Our target was a holin from an unclassified member of the Caudoviricetes, the tailed bacteriophages. Its binding site was long and mostly helical, with hydrophobic patches set among charged side chains.

This was the target's sequence: MNQSDIWVMIAQTALNYIFVSVITSGSQKATVTDLKTDLRTTKEDIMSELKDSRESLLKDSEAATMAVIDVLKAEIKAGEKPND

And this was the 94-residue minibinder we started from: SKEEEEKVEVRFEVLEELFEDIDKEEEFSEELKEKIKKFLFVRIMPAFLNYYKILKKQGLDKLAKYALDKFVEFASKNSKEFGEKAKEIKKELQ

Co-folded model of the target and the binder:
């Protein structure tokens, strides 16, 4: 696994956390303010990684990136395959 | 509820702040800013779909629809291309 692949996994994990952090136990009592603070910390981590990884990001193919979106659309139409 | 909708809004508010921070970063060229936004949007989409699916499994159909509308708004604010892709996803989910 090269450095670019590790960064992609970290970015995906952090972005997934932004949406599903409420699912962690006990967070039902978290306020909107607590959630916002937690997510802003995650955002700052993402921004820091983007600065550190910008040369690797320039190597990524734009066509391959957009093709992922098309694959996701096809998977939705074919009947919901989360986590592939 | 209004609190649950506000929590949905906070998620997109933070993502909007991220995209704003990218736009304000003077060390990024305009080309790099666009590549980063595409990189992020490609990864935001499956993360959002996971969230949407979880809300639907919990029986929170109104909240899931609210979140989907907010996702389309977020995508459209950031580019015409992202907005068009988000609207296609919304169409397929309905």
């Amino acid at each position: 696994m090269n450095q670019s692949d590790i960064w992609v996994m970290i970015a995906q994990t952090a972005l997934n956390y932004i949406f599903v952090s409420v699912i962690t136990s006990g967070s039902q009592k978290a306020t909107v303010t607590d959630l916002k603070t937690d997510l802003r910390t995650t955002k700052e981590d993402i921004m820091s990684e983007l600065k550190d990884s910008r040369e690797s990001l320039l190597k990524d193919s734009e066509a391959a990136t957009m093709a992922v979106i098309d694959v996701l659309k096809a998977e939705i139409k074919a009947g919901e395959k989360p986590n592939d | 509820s209004k609190e649950e909708e506000e929590k949905v809004e906070v998620r997109f508010e933070v993502l909007e702040e991220l995209f704003e921070d990218i736009d304000k970063e003077e060390e990024f060229s305009e080309e790099l800013k666009e590549k980063i936004k595409k990189f992020l949007f490609v990864r935001i989409m499956p993360a959002f779909l996971n969230y949407y699916k979880i809300l639907k499994k919990q029986g929170l159909d109104k909240l899931a629809k609210y979140a989907l509308d907010k996702f389309v708004e977020f995508a459209s604010k950031n580019s015409k291309e992202f907005g068009e892709k988000a609207k296609e996803i919304k169409k397929e989910l309905q």

Every verdict on binding here came from a prediction about the interface, and the structures too were computed rather than measured.

The binder's first helix ran along the target from Leu35 to Met47, and the following loop reached target Lys51 and Arg54. Its second helix crossed target Leu57, Leu58 and Ile69, and both helices gathered around target Phe19. A script chose the substitutions, building each candidate on the best design so far, the incumbent.

We began with p.Arg11Ala and p.Val42Glu, and predicted affinity was essentially unchanged. In the first helix, Arg11 had hydrogen-bonded to the backbone of target Ile18 and Phe19, which alanine's side chain could not do. In the second, Glu42 kept target Thr65 but lost Val68 and Ile69. A new hydrogen bond from binder Lys7 to target Ser25 may have compensated. Neither substitution was kept.

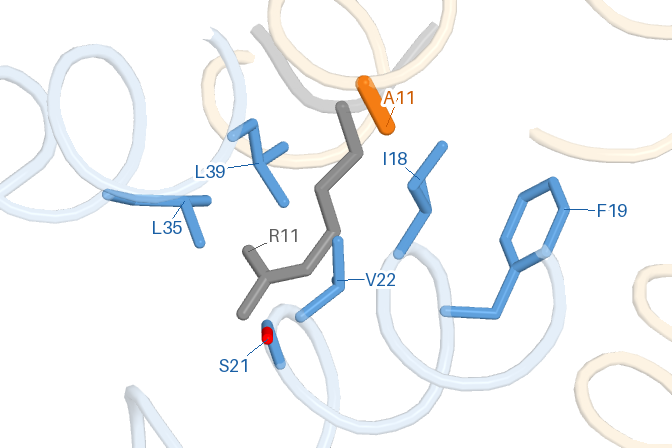
Here is p.Arg11Ala near target Ile18, Phe19 and Leu39, with the old side chain gray, the new one orange and target residues blue. In every panel, a dashed line is a polar contact in that particular model; the text follows the consensus of the predictions, so the two can differ.

With p.Arg11Thr alone, predicted affinity again held about level. Threonine gave up the same backbone bonds but rested against target Phe19, Val22 and Leu39. The long arginine therefore seemed dispensable, although the incumbent stayed.

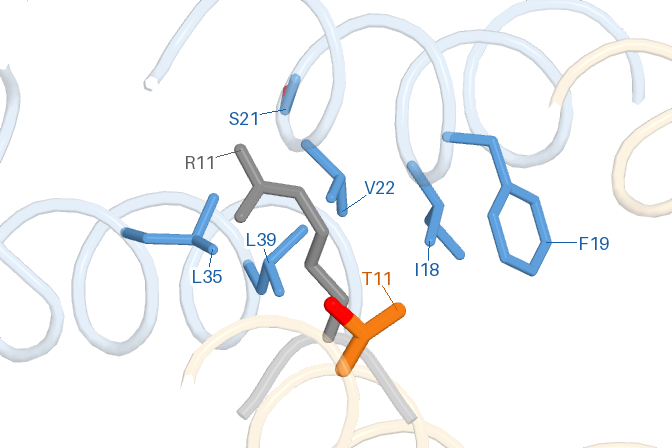
This is p.Arg11Thr among target Ile18, Phe19, Val22 and Leu39.

The next candidate paired p.Leu32Glu with p.Lys35Gln, and predicted affinity increased. Early in the second helix, Leu32 had touched target Arg54 and Leu58, whereas glutamate formed a salt bridge with that arginine. Gln35 preserved the lysine's contact with target Leu58. A less positive surface plausibly suited the arginine, though neither substitution was tested alone. This became the incumbent.

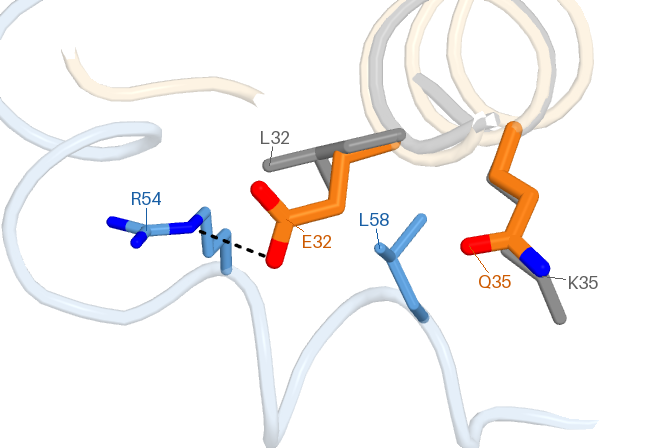
Target Arg54 and Leu58 appear with p.Leu32Glu and p.Lys35Gln, the old binder laid onto the new pose.

Combining p.Leu15Tyr, p.Glu25Val, p.Ala47Met and p.Tyr51Lys decreased predicted affinity sharply. The complex could not be modelled reliably, leaving only the old contacts as clues. Binder Leu15, Ala47 and Tyr51 had all touched target Phe19, and binder Glu25 had paired with target Lys51. Crowding the phenylalanine and removing a salt bridge were both possible causes.

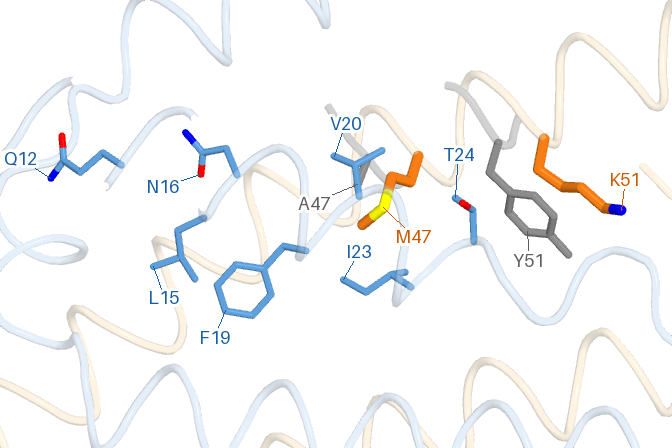
Here p.Ala47Met and p.Tyr51Lys are drawn with target Leu15, Asn16, Phe19 and Ile23.

Then came p.Val10Met, p.Asp21Tyr, p.Gln35Leu and p.Leu55Met, with a large decrease in predicted affinity and no trustworthy pose. Tyrosine could not preserve the salt bridge from binder Asp21 to target Lys43, and methionine added length where binder Val10 had met target Leu35 and Lys36. The blame could not be divided among the four.

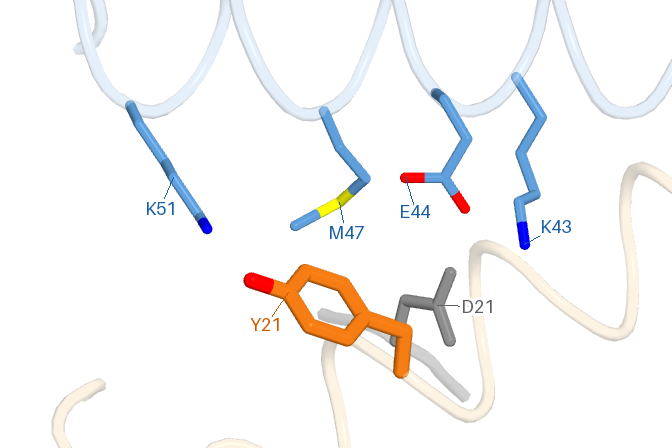
With the variant laid onto the earlier pose, p.Asp21Tyr appears beside target Lys43, Glu44 and Met47.

On its own, p.Glu25Trp decreased predicted affinity. In the binder's loop, tryptophan lay against target Met47, Leu50 and Lys51, but the salt bridge to that lysine was gone, and binder Ile22 and Phe28 lost target Leu50. The large ring apparently displaced useful packing while sacrificing a charge pair.

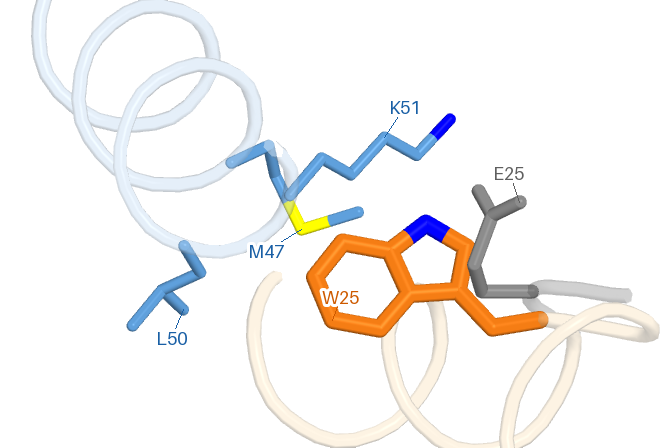
This view shows p.Glu25Trp with target Met47, Leu50 and Lys51.

For p.Tyr51Asp, predicted affinity also decreased. This second-helix tyrosine had covered target Phe19 and Ile23. Aspartate kept the former and hydrogen-bonded to the backbone of target Ser21, but both it and binder Ile54 lost the isoleucine. A small, charged group seemed a poor match for this greasy patch.

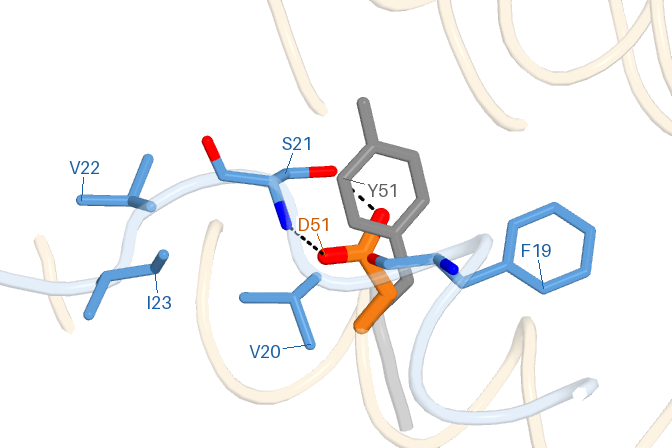
Target Phe19, Ser21 and Ile23 are shown around p.Tyr51Asp.

A candidate carrying p.Arg43Met and p.Tyr51Ser showed decreased predicted affinity. Methionine found new packing on target Trp7, Ala11 and Leu15, but surrendered arginine's salt bridge to target Asp60 and its hydrogen bonds. Serine, meanwhile, fell short of target Ile23. Either loss could have outweighed the gains.

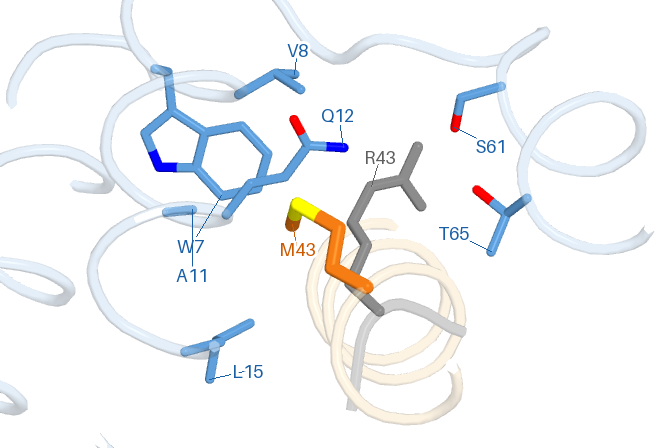
Here is p.Arg43Met among target Trp7, Ala11, Gln12 and Leu15.

Together, p.Glu27Ser, p.Phe28Asn, p.Phe39Leu and p.Lys56Arg decreased predicted affinity. The loop's Phe28 had spanned target Met47, Leu50, Lys51 and Arg54, whereas asparagine only hydrogen-bonded to the arginine, and binder Ser27 made no lasting contact. Binder Leu39 retained target Leu57 but lost Val8 and Ala11. Since Arg56 preserved the salt bridge to target Glu80, the missing aromatic rings were likelier culprits.

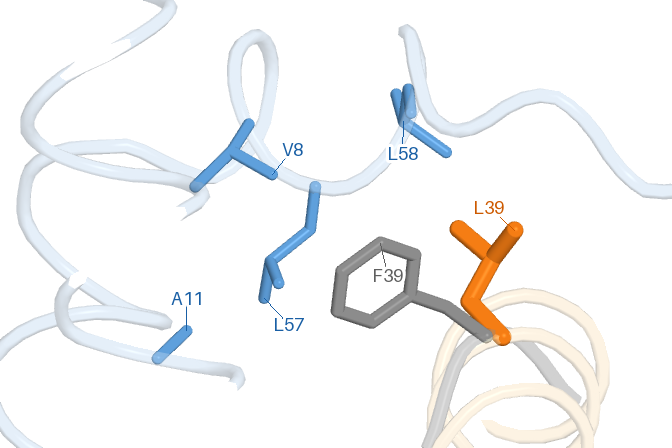
This is p.Phe39Leu beside target Val8, Ala11 and Leu57.

With p.Lys7Gln and p.Tyr51His came a decrease in predicted affinity. Gln7 hydrogen-bonded to the target backbone at Thr24 instead of Ala30. His51 kept target Phe19 and Ile23 and bonded to the phenylalanine's backbone, while binder Arg11 lost its own bond there. These fairly even trades did not clearly explain the result.

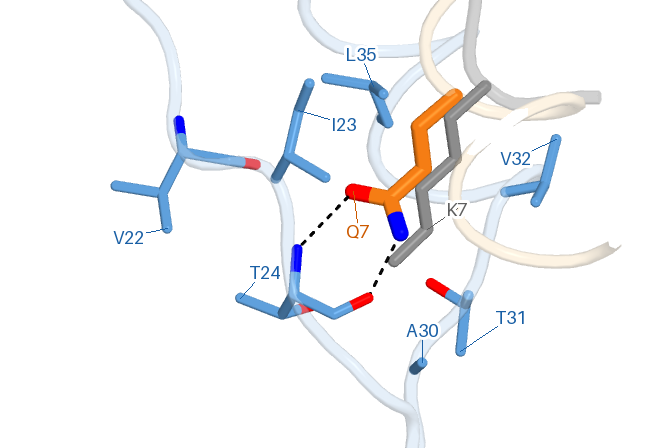
Target Ile23, Thr24, Ala30 and Leu35 are drawn with p.Lys7Gln.

When p.Phe28Asn, p.Pro46Val, p.Leu55Phe and p.Glu92Asp arrived together, predicted affinity decreased steeply. No dependable structure emerged. Binder Pro46 had touched target Thr65 and Ile69, binder Leu55 had grazed target Ile23, and the fourth helix's Glu92 had paired with target Lys73. Removing the broadly packed Phe28 from the binder was again a suspect, without being isolated.

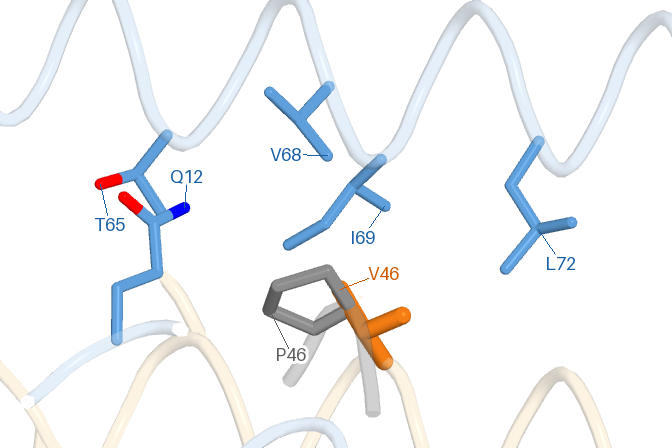
Here p.Pro46Val appears with target Gln12, Thr65, Val68 and Ile69.

The substitution p.Glu32Asp left predicted affinity about where it was. The shorter acid still formed the salt bridge with target Arg54, suggesting that charge mattered more than reach here. The incumbent kept its glutamate.

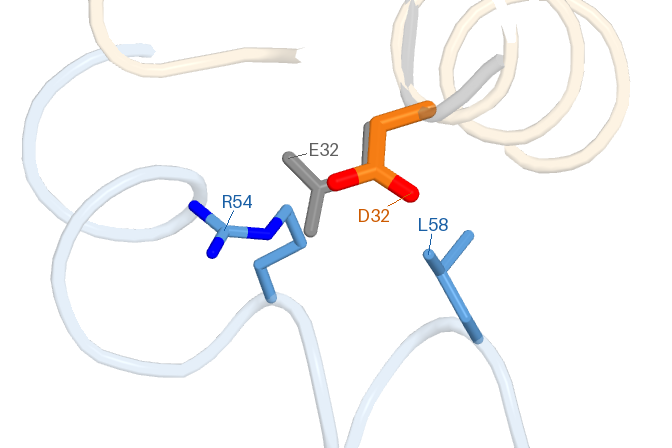
This view shows p.Glu32Asp near target Arg54 and Leu58.

Next were p.Arg11Thr, p.Lys38Arg, p.Met45Ile and p.Tyr51Phe, which increased predicted affinity. Arg38 formed a salt bridge with target Glu62, which the incumbent's lysine had only brushed. Phe51 kept target Phe19 and Ile23 and added Val22, consistent with that patch favoring a nonpolar ring. Ile45 stayed on target Ile69, and Thr11, neutral when tried alone, kept arginine's packing without its hydrogen bonds. No single substitution could claim the gain, and all four entered the incumbent.

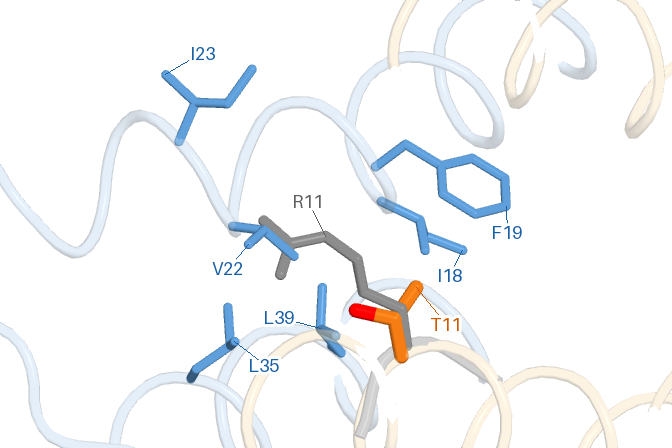
Here is p.Arg11Thr with target Ile18, Phe19 and Leu39.

The pair p.Ile36Tyr and p.Tyr52Pro greatly decreased predicted affinity. Tyr36 kept target Leu50 but exchanged Arg54 and Leu58 for Leu57, while Pro52 lost the tyrosine's contact with target Ile76. Proline lacks a backbone amide hydrogen and may have distorted the second helix. Binder Thr11 and Phe12 also came away from target Phe19.

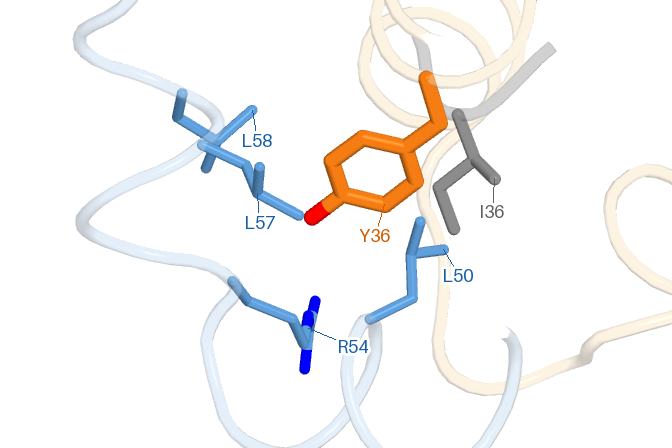
Target Leu50, Arg54, Leu57 and Leu58 are shown around p.Ile36Tyr.

Another candidate combined p.Val14Leu, p.Leu15Ser, p.Phe39Tyr and p.Phe48Trp, and the decrease in predicted affinity was large. Ser15 scarcely reached target Phe19, Leu14 lost target Lys43, and Tyr39 lost target Val8 and Ala11, as leucine had there. Trp48 remained on target Phe19. Thinner hydrophobic packing in several places was a plausible explanation.

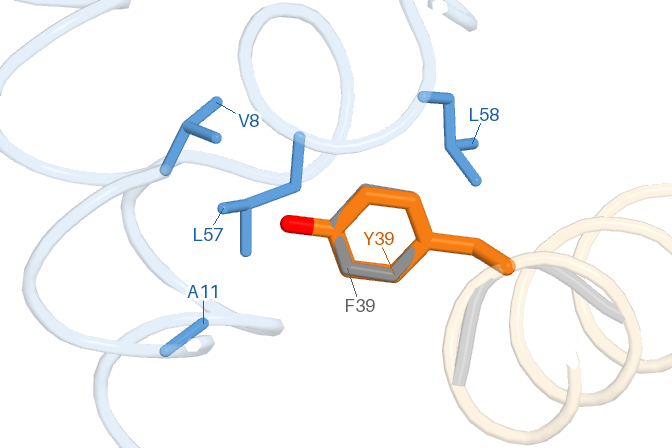
This is p.Phe39Tyr near target Val8, Ala11 and Leu57.

With p.Lys7Met, p.Gln35Ala, p.Phe51Met and p.Glu92Ile, predicted affinity decreased markedly. Met7 gave up hydrogen bonds to target Ser25 and Ala30, Ile92 gave up the salt bridge to target Lys73, and Ala35 only skimmed target Leu58. Met51 retained the ring's partners, so the lost polar contacts offered the more visible, though unproven, cause.

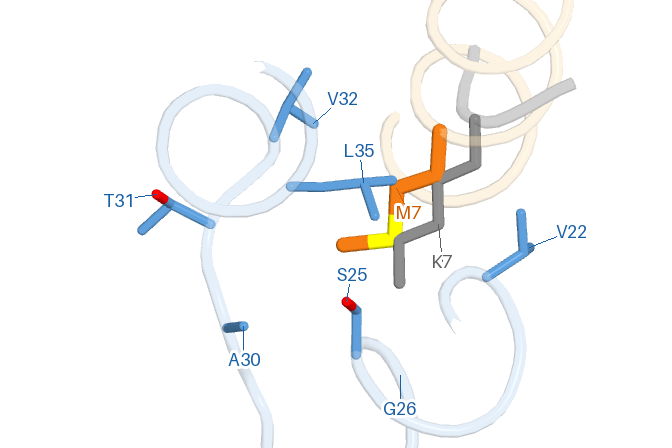
Here p.Lys7Met is drawn with target Ser25, Ala30, Val32 and Leu35.

The set p.Phe12Gln, p.Leu15Met, p.Arg43His and p.Glu92Asp decreased predicted affinity. Gln12 on the binder no longer held target Phe19, and His43 lacked the salt bridge to target Asp60. Those losses seemed the likelier reasons, because Met15 still touched target Phe19 and Asp92 still paired with target Lys73.

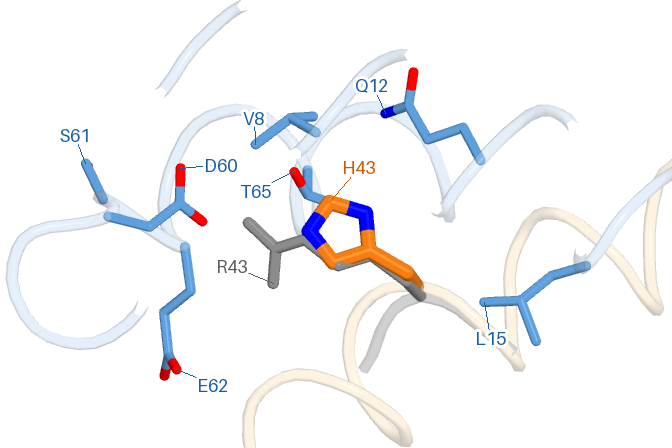
This view shows p.Arg43His among target Val8, Gln12, Asp60 and Thr65.

Tried alone, p.Pro46Val increased predicted affinity. Where proline had touched target Thr65 and Ile69, valine met target Gln12, Val68 and Ile69. Its branched side chain probably fitted this surface better, and restoring a backbone amide hydrogen may have steadied the second helix. It joined the incumbent, despite having appeared in an earlier losing combination.

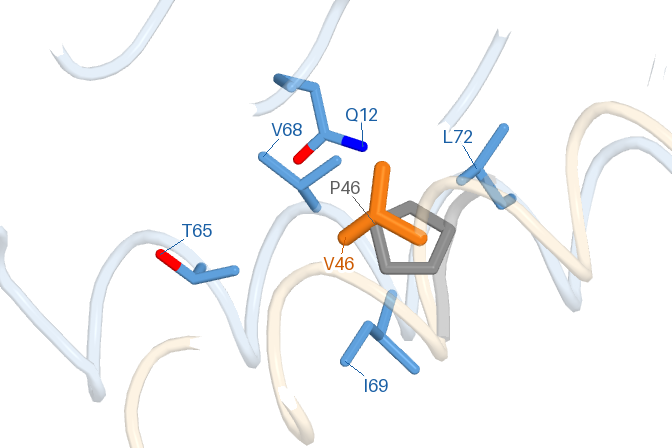
Target Gln12, Thr65, Val68 and Ile69 appear around p.Pro46Val.

Pairing p.Ala47Gly with p.Leu49Phe produced a large decrease in predicted affinity. Binder Ala47 had nestled against target Leu15, Asn16 and Phe19, whereas glycine made only glancing contact and may have loosened the helix. Phe49 kept target Leu72 and Ile76 but traded Ile69 for Glu75, a less natural partner for a nonpolar ring. Either could have contributed, and the incumbent stood.

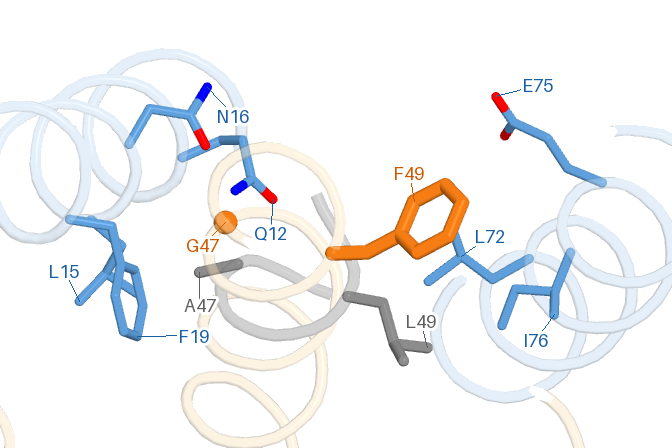
Here are p.Leu49Phe and p.Ala47Gly with target Asn16, Phe19, Leu72, Glu75 and Ile76.

The best design thus carried p.Arg11Thr, p.Leu32Glu, p.Lys35Gln, p.Lys38Arg, p.Met45Ile, p.Pro46Val and p.Tyr51Phe. Its predicted affinity was far above the starting design's, and its interface was modelled with confidence.

This was its sequence: SKEEEEKVEVTFEVLEELFEDIDKEEEFSEEEKEQIKRFLFVRIIVAFLNFYKILKKQGLDKLAKYALDKFVEFASKNSKEFGEKAKEIKKELQ

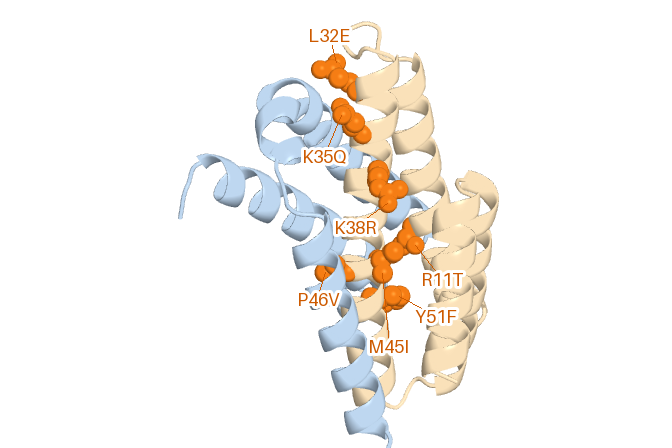
The whole final complex shows the target in pale blue and the binder in pale orange, with side chains changed from the start as orange spheres.

So what did this target want from a binder? The predictions favored a nonpolar cradle around target Phe19, built from binder Phe12, Leu15, Ile44, Ala47, Phe48 and Phe51. They also favored keeping phenylalanine at binder positions 28 and 39, and placing valine at 46, with aliphatic neighbors at 45 and 49, against the target helix bearing Ile69.

Around that packing, they favored complementary charges: binder acids at 25, 32 and 92 facing target Lys51, Arg54 and Lys73, arginines at 38 and 43 facing target Glu62 and Asp60, and a hydrogen-bonding lysine at binder position 7. The clearest things to avoid were tryptophan at binder position 25 and aspartate at 51. More tentatively, since the evidence came from combined substitutions, the predictions disfavored shrinking the hydrophobic contacts, removing salt bridges, and putting glycine or proline into the second helix.